Engineer: The target is a HEPN domain-containing protein from Archaeoglobus, possibly one domain of a longer chain, and the binder is a nanobody. Residues are numbered sequentially along each chain shown, not by an antibody scheme.
Target sequence: MLEKARLWLERAKADLKSAEVLMDIVPADSIYHSQQAVEKAIKAALVLKGIGQGAQSFRLILRRVRHSVPPA
Starting nanobody: QVQLQESGGGLVQAGGSLRLSCAASGSVDSINVWTWYRQAPGKQREWVATMLPDGSTKYASSVEGRFTLSRDNAKNTVYLQMNSLKPEDTAVYYCNLKDLRGDYWGQGTQVTVSS

Here is the predicted structure of the unmutated complex.
Amino acid sequence: MLEKARLWLERAKADLKSAEVLMDIVPADSIYHSQQAVEKAIKAALVLKGIGQGAQSFRLILRRVRHSVPPA
Amino acid sequence: QVQLQESGGGLVQAGGSLRLSCAASGSVDSINVWTWYRQAPGKQREWVATMLPDGSTKYASSVEGRFTLSRDNAKNTVYLQMNSLKPEDTAVYYCNLKDLRGDYWGQGTQVTVSS
């Protein structure tokens, strides 16, 4: 589960690097890779949410940390 | 620290072929982008080809169909196979590698295409 989320994040980082390089070369392709980076980051978050739903104690720990952080 | 070494440039007749190599020494992150640029005297540097982290390739319209970018992961090396060369391909060719840590450039290799 954590390995799956890590793989999605690695793929998102690869798309972000691609978008960065292509921005001044092939802007349409840069936009595509930016969209892919966002999509894959969302997939990683959904995998982590699935882990949290199956392990409610981890979700409770995250909620506690969030309450400790001052509001922006 | 990453160092790049280009090789394979030279003098060739129009219609001929050359294969450029760009070898990286040192530790390169698995998320990396390889790009070839070229610069003719008195002109701005021009993008030629890019290899993305997933191995897919993109080419400038001026070289598409004639140039092929490939990679040997075991050697940390990319190759630019240049076929059907034209006098307008004459330039210094530069290899660029960007990974998560840095942005690295080679010294360039001269390609001269005579009529």
């Amino acid at each position: 589960m954590l390995e799956k989320a890590r793989l999605w994040l690695e793929r998102a980082k690869a798309d972000l690097k691609s978008a960065e390089v292509l921005m001044d070369i092939v802007p349409a392709d840069s936009i595509y890779h930016s969209q892919q980076a966002v999509e894959k980051a969302i997939k990683a978050a959904l995998v982590l949410k699935g882990i949290g739903q199956g392990a409610q104690s981890f979700r409770l720990i995250l909620r506690r940390v969030r309450h400790s952080v001052p509001p922006a | 620290q990453v160092q790049l070494q280009e090789s394979g440039g030279g003098l060739v007749q129009a219609g001929g072929s050359l294969r450029l190599s760009c070898a990286a020494s040192g530790s390169v992150d698995s998320i990396n982008v390889w790009t070839w640029y070229r610069q003719a005297p008195g002109k701005q540097r021009e993008w030629v080809a890019t290899m993305l982290p997933d191995g897919s390739t993109k080419y400038a319209s001026s070289v598409e169909g004639r140039f092929t970018l490939s990679r040997d992961n075991a050697k940390n090396t990319v190759y630019l196979q240049m076929n059907s060369l034209k006098p307008e391909d004459t330039a210094v060719y530069y290899c660029n590698l960007k990974d998560l840590r840095g942005d690295y450039w080679g010294q360039g290799t001269q390609v001269t295409v005579s009529s």
How does the starting design sit?

Analyst: It lies mainly against helical target surface. From the binder's CDR1, I31 rests on target E10, K13, A14 and K17, while V33 meets V21. In CDR2, L52 reaches S18, L22 and H33, P53 covers A14, and K58 contacts L22 and D29, with a salt bridge to D29. Framework W47 touches I25 and V26. In CDR3, the backbone of D99 hydrogen-bonds to K17. These are all modelled contacts, and the outcomes are computed too: a structure prediction model scores each interface, and no assay stands behind any label.

Engineer: The first mutant is P53H, in CDR2. P53 sits over the target's A14. What does histidine do there?

Analyst: P53H is computed to be strongly unfavorable, so the parent stays as it is. Proline makes a compact, nonpolar contact with A14. The model doesn't place H53 confidently, so there are no new contacts to read. A plausible reason for the loss is that a larger, more polar ring suits this small alanine surface poorly.

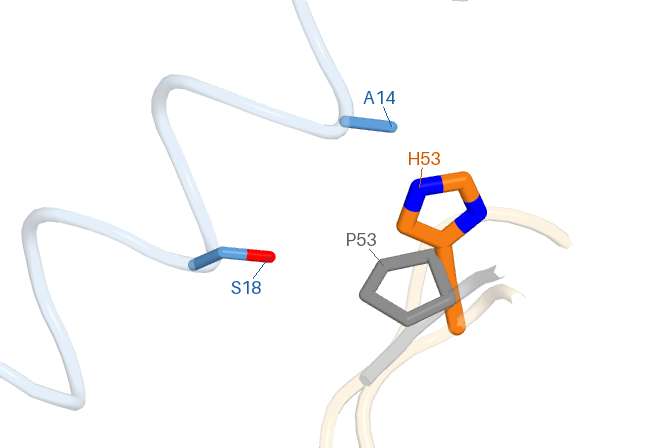
Close-up of P53H, old side chain gray, new one orange and target residues A14 and S18 blue. In every panel, a dashed line is a polar contact in that particular model; some don't hold up in repeat predictions, and the text doesn't count them.

Engineer: Next is K98N, in CDR3. K98 only grazes target V21, and K17 is nearby. Does a shorter, uncharged side chain change anything?

Analyst: It brings a predicted gain, and N98 is carried into the parent. Asparagine hydrogen-bonds to K17 and makes a fuller contact with V21. The likely benefit is a polar, neutral partner for K17 in place of a second positive charge.

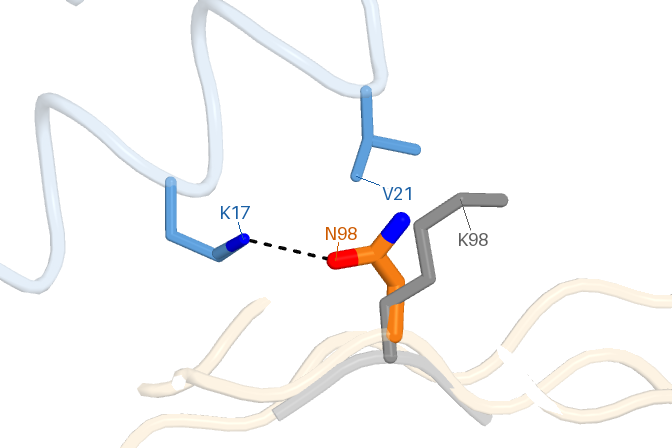
Close-up of K98N with target residues K17 and V21.

Engineer: With N98 in the parent, the next mutant is L100V, also in CDR3. L100 has only marginal contact with the target's K17. Does trimming it matter?

Analyst: Hardly: L100V scores about level with the parent, which is kept. V100 has the same marginal contact with K17 that leucine had. Swapping one small greasy side chain for another probably changes little where neither is much engaged.

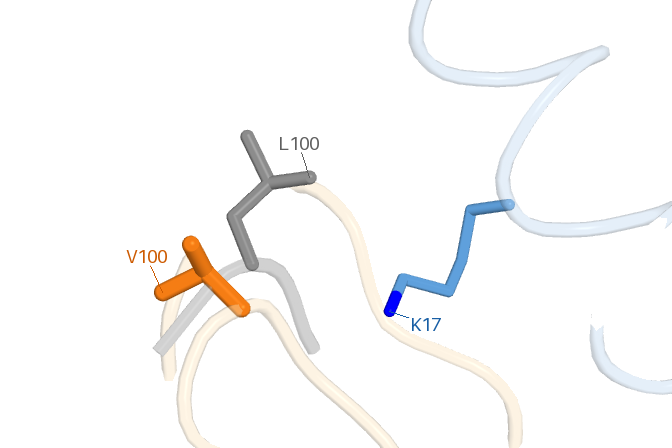
Close-up of L100V with target residue K17.

Engineer: K58L is next, back in CDR2. K58 contacts L22 and D29 on the target and forms the salt bridge to D29. Can leucine replace it?

Analyst: Predicted affinity is much lower, and the change is dropped. L58 still rests on L22, but the contact with D29 and its salt bridge are gone. The inference is that a greasy side chain cannot make up for the lost positive charge beside an acidic residue.

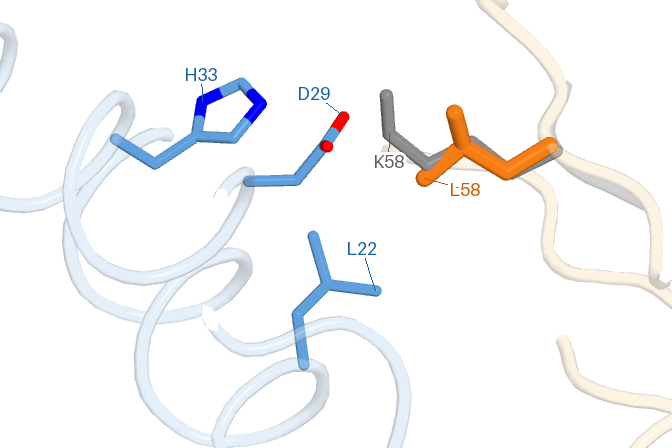
Close-up of K58L with target residues L22, D29 and H33.

Engineer: Now I31L, in CDR1. In the current parent, I31 touches target K13, A14 and K17. Leucine is just as greasy and the same size, so is the position indifferent?

Analyst: No, I31L underperforms the parent in silico, and isoleucine stays. L31 keeps K13 and A14 but loses K17. P53 picks up a contact with K17, which does not rescue the score. Since the two side chains differ only in shape, shape probably matters here.

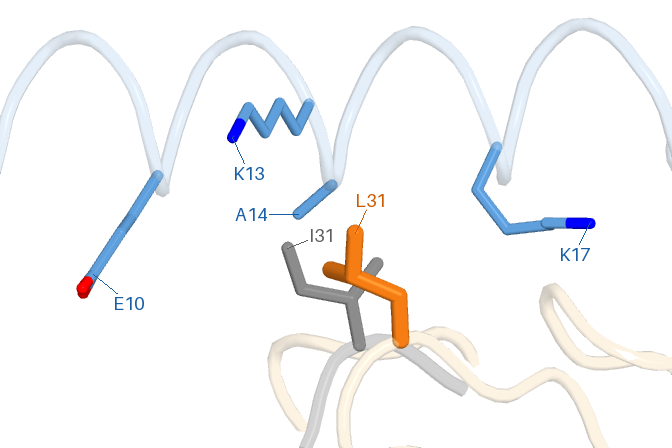
Close-up of I31L with target residues E10, K13, A14 and K17.

Engineer: The next mutant is T35I, also labelled CDR1. T35 has slight contact with target V21 and I25. Would a greasier side chain pay off against those two?

Analyst: The change is computed to be unfavorable, and T35 remains. I35 does make a firmer contact with V21, though the slight one with I25 disappears. More contact with one valine does not bring a better score, and the listed contacts don't fully explain why. One possibility is that the bulkier side chain costs something elsewhere.

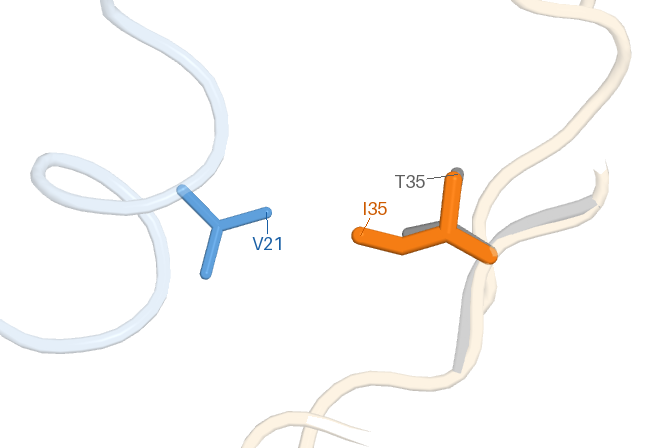
Close-up of T35I, with the old binder laid onto the new pose and target residue V21.

Engineer: T35M tests the same position with a longer, more flexible side chain. Does it fare differently from isoleucine?

Analyst: It is another predicted loss, so threonine holds its place. M35 also gains contact with V21, but this time the binder's K58 loses its contact with L22. That lost neighbor may contribute. As with T35I, a greasy contact gained at this position does not raise the score.

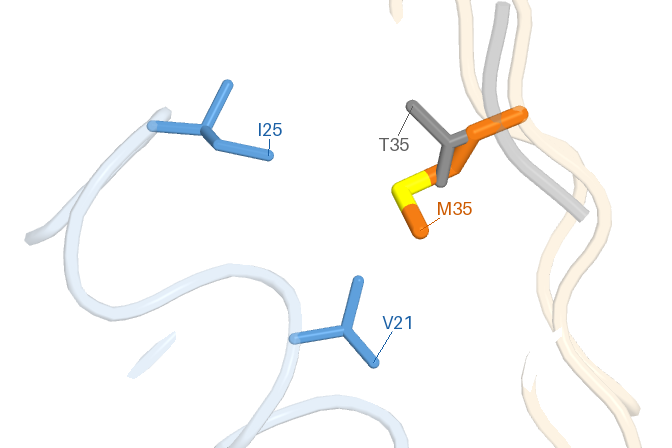
Close-up of T35M with target residues V21 and I25.

Engineer: T50W moves to CDR2. T50 lightly touches L22 and I25 on the target. Can a large aromatic ring use that greasy surface?

Analyst: Not according to the model, which predicts a large loss; the parent is unchanged. W50 has no reliably modelled placement, so its contacts can't be compared with threonine's. Tryptophan is far larger than threonine, and the likeliest reading is that the interface has no room for it.

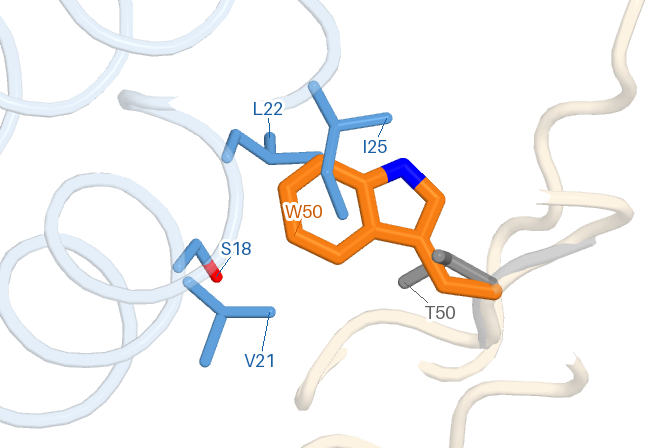
Close-up of T50W, with the variant laid onto the earlier design's pose and target residues S18, V21, L22 and I25.

Engineer: N98D returns to CDR3. N98 hydrogen-bonds to K17 and touches V21. Aspartate is nearly the same size and carries a negative charge, which should appeal to a lysine. Does it?

Analyst: The contacts look attractive, yet N98D falls far below the parent in silico, and asparagine stays. D98 forms a salt bridge with K17 and still touches V21, while I31 regains E10. Nothing in those contacts accounts for so large a drop. The lesson is that a new salt bridge in a model is not a guarantee of a better score.

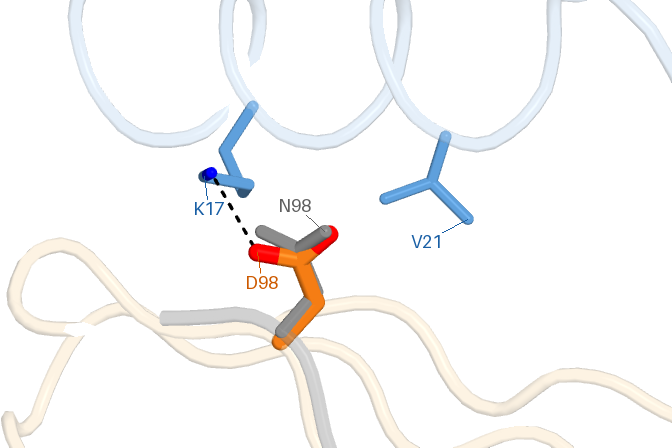
Close-up of N98D with target residues K17 and V21.

Engineer: I31M revisits CDR1, where I31 contacts target K13, A14 and K17. Could a flexible side chain hold all three?

Analyst: It doesn't, and predicted affinity is lower; I31 is retained. M31 keeps K13 and A14 and loses K17, while P53 gains K17, the same pattern as with leucine. Both results suggest that the branched isoleucine suits this spot better than an unbranched or differently branched greasy side chain.

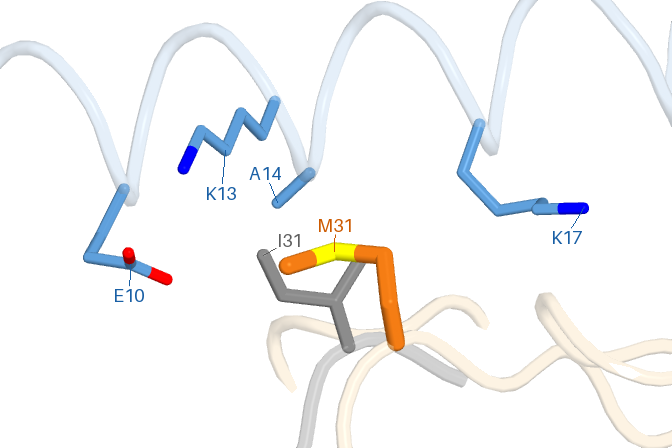
Close-up of I31M with target residues E10, K13, A14 and K17.

Engineer: P53F puts an aromatic, nonpolar ring where P53 covers the target's A14. Without histidine's polarity, is a ring acceptable?

Analyst: It is still a large predicted loss, and proline stays. F53 keeps the contact with A14, so the contact list alone does not show the problem. Phenylalanine is greasy, which makes polarity an incomplete explanation for the histidine result. Size is the feature the two failures share.

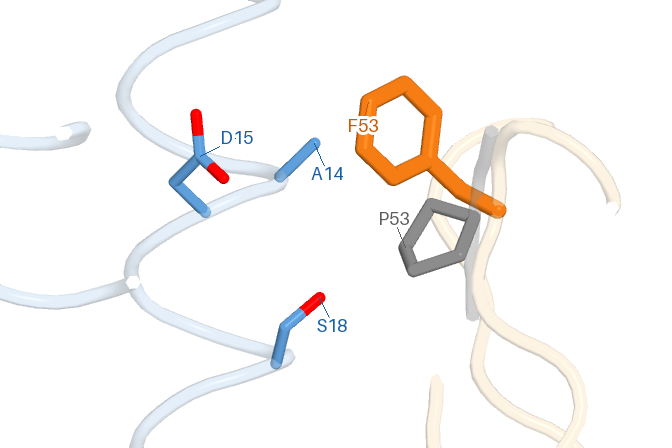
Close-up of P53F with target residues A14, D15 and S18.

Engineer: K58V is the next mutant. K58 still bridges to D29 and touches L22. Does a smaller greasy side chain do any better than leucine did?

Analyst: No, this change is also computed to be strongly unfavorable, and K58 is kept. V58 is not placed with confidence, so its own contacts are unknown. What is certain is that valine has no charge to offer D29, which fits the outcome with leucine.

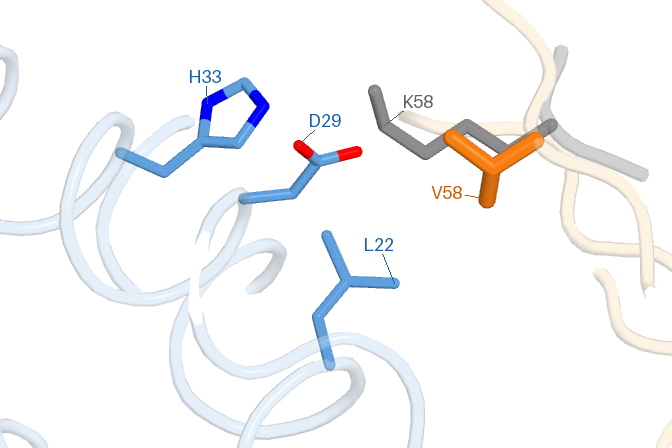
Close-up of K58V with target residues L22, D29 and H33.

Engineer: L100Y goes back to CDR3, where L100 only brushes K17. Does a larger side chain with a hydroxyl find more to do?

Analyst: It does: L100Y outperforms the parent in silico and becomes part of it. The Y100 side chain hydrogen-bonds to the backbone of target K13 and rests against both K13 and K17. Tyrosine probably helps by pairing a broad aromatic surface with a polar group, neither of which leucine or valine offers.

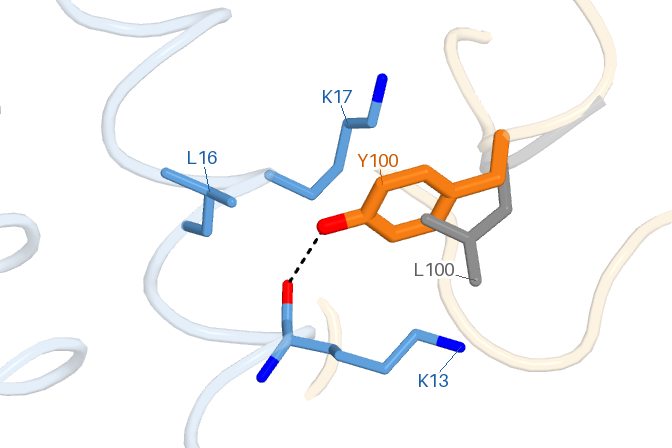
Close-up of L100Y with target residues K13, L16 and K17.

Engineer: The parent now carries N98 and Y100. D99L changes the residue between them, whose backbone hydrogen-bonds to the target's K17. Does removing the acidic side chain break anything?

Analyst: Apparently not, as D99L comes out roughly even with the parent, which is kept. The hydrogen bond to K17 persists in L99, as it can when the backbone makes it. The side chain's charge seems to count for little here, even with a lysine close by.

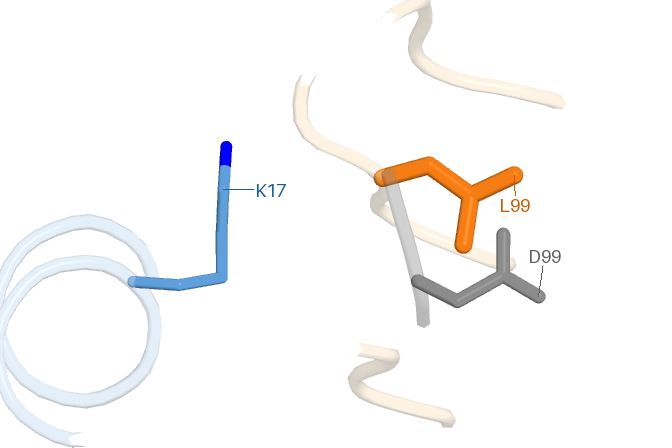
Close-up of D99L with target residue K17.

Engineer: T50I is a milder change than tryptophan in CDR2. T50 has light contact with target L22 and I25. Is modest greasy bulk tolerated?

Analyst: It is a predicted loss, and threonine remains. I50 adds only a faint touch on V21. Meanwhile Y100 loses its hydrogen bond to the K13 backbone and its contacts with K13 and K17. Losing those CDR3 contacts is a reasonable explanation, though how the change at 50 disturbs Y100 isn't clear.

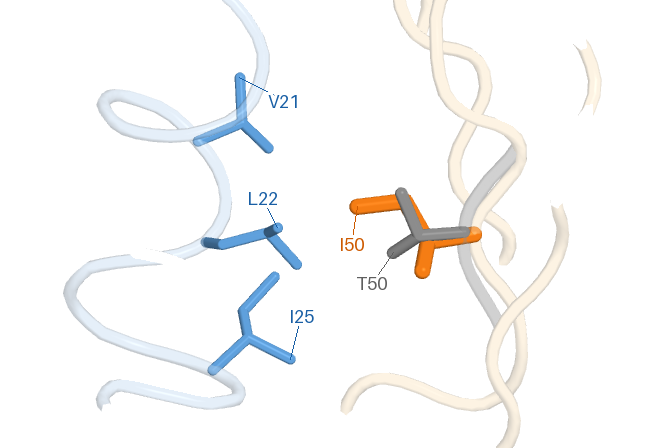
Close-up of T50I with target residues V21, L22 and I25.

Engineer: T35R places a long, charged side chain where T35 lightly touches V21. How does the model treat it?

Analyst: Harshly: the predicted loss is large, and T35 stays. R35 has no trustworthy placement, so there is no new contact to judge. A bulky positive charge near greasy V21 is a likely mismatch.

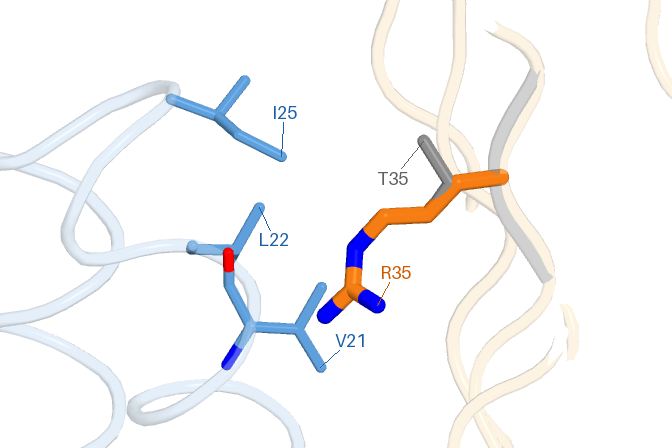
Close-up of T35R, with the variant laid onto the earlier design's pose and target residues V21, L22 and I25.

Engineer: P53A shrinks the side chain over target A14. Does proline itself matter, or only something small?

Analyst: P53A is nearly indistinguishable from the parent, which therefore keeps proline. A53 still meets A14, and its backbone gains a hydrogen bond to S18. Against that, K58 loses its contact with L22, and the binder's D54 comes close to the target's D15, a like charge. These gains and costs may roughly cancel.

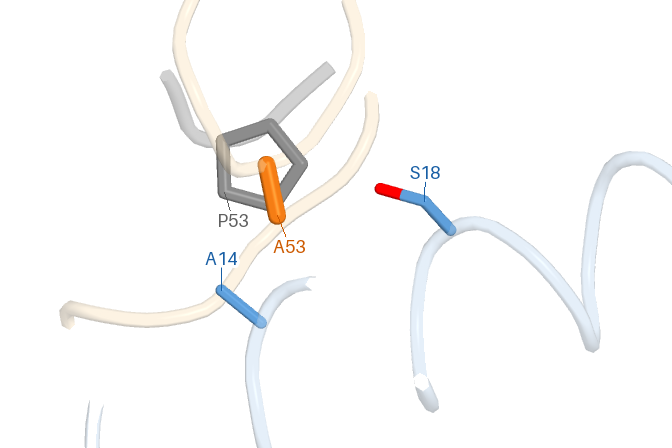
Close-up of P53A with target residues A14 and S18.

Engineer: Which design stands as the overall best?

Analyst: The parent with K98N and L100Y, which is predicted to be far better than the starting design, with moderate confidence in its modelled interface.
Best design: QVQLQESGGGLVQAGGSLRLSCAASGSVDSINVWTWYRQAPGKQREWVATMLPDGSTKYASSVEGRFTLSRDNAKNTVYLQMNSLKPEDTAVYYCNLNDYRGDYWGQGTQVTVSS

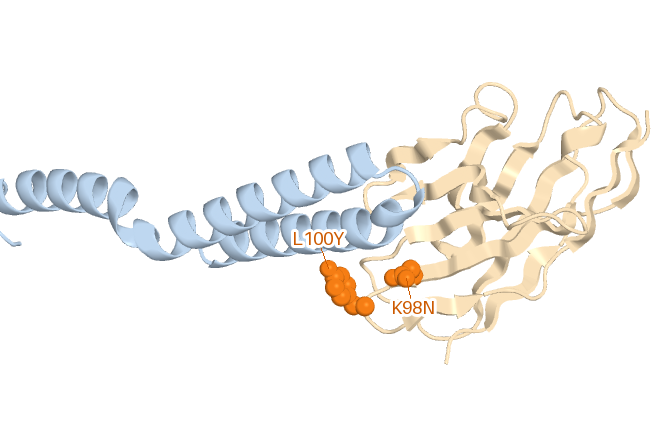
The whole final complex, target pale blue and binder pale orange, with the side chains that differ from the start as orange spheres.

Engineer: What does this target want from a binder?

Analyst: The predictions favor a lysine at 58 to meet the acidic D29; both greasy replacements lose heavily. At 31 they favor isoleucine over leucine and methionine, both of which lose K17. Position 53 calls for something small over A14: proline and alanine score alike, while histidine and phenylalanine do badly.

In CDR3, neutral asparagine at 98 is preferred to lysine or aspartate, and tyrosine at 100 to leucine or valine, since it reaches K13 and K17. Position 99 contributes through its backbone, so its side chain looks open to change. V33, W47 and L52 also line the modelled interface, but no mutant tests them.

The main things to avoid are bulk at 50 and replacing the threonine at 35, where greasy and charged side chains alike score worse. Extra contacts also deserve caution: T35I and N98D both gain some and still lose, the latter for reasons the contacts don't reveal. Whether any of these designs binds remains unknown.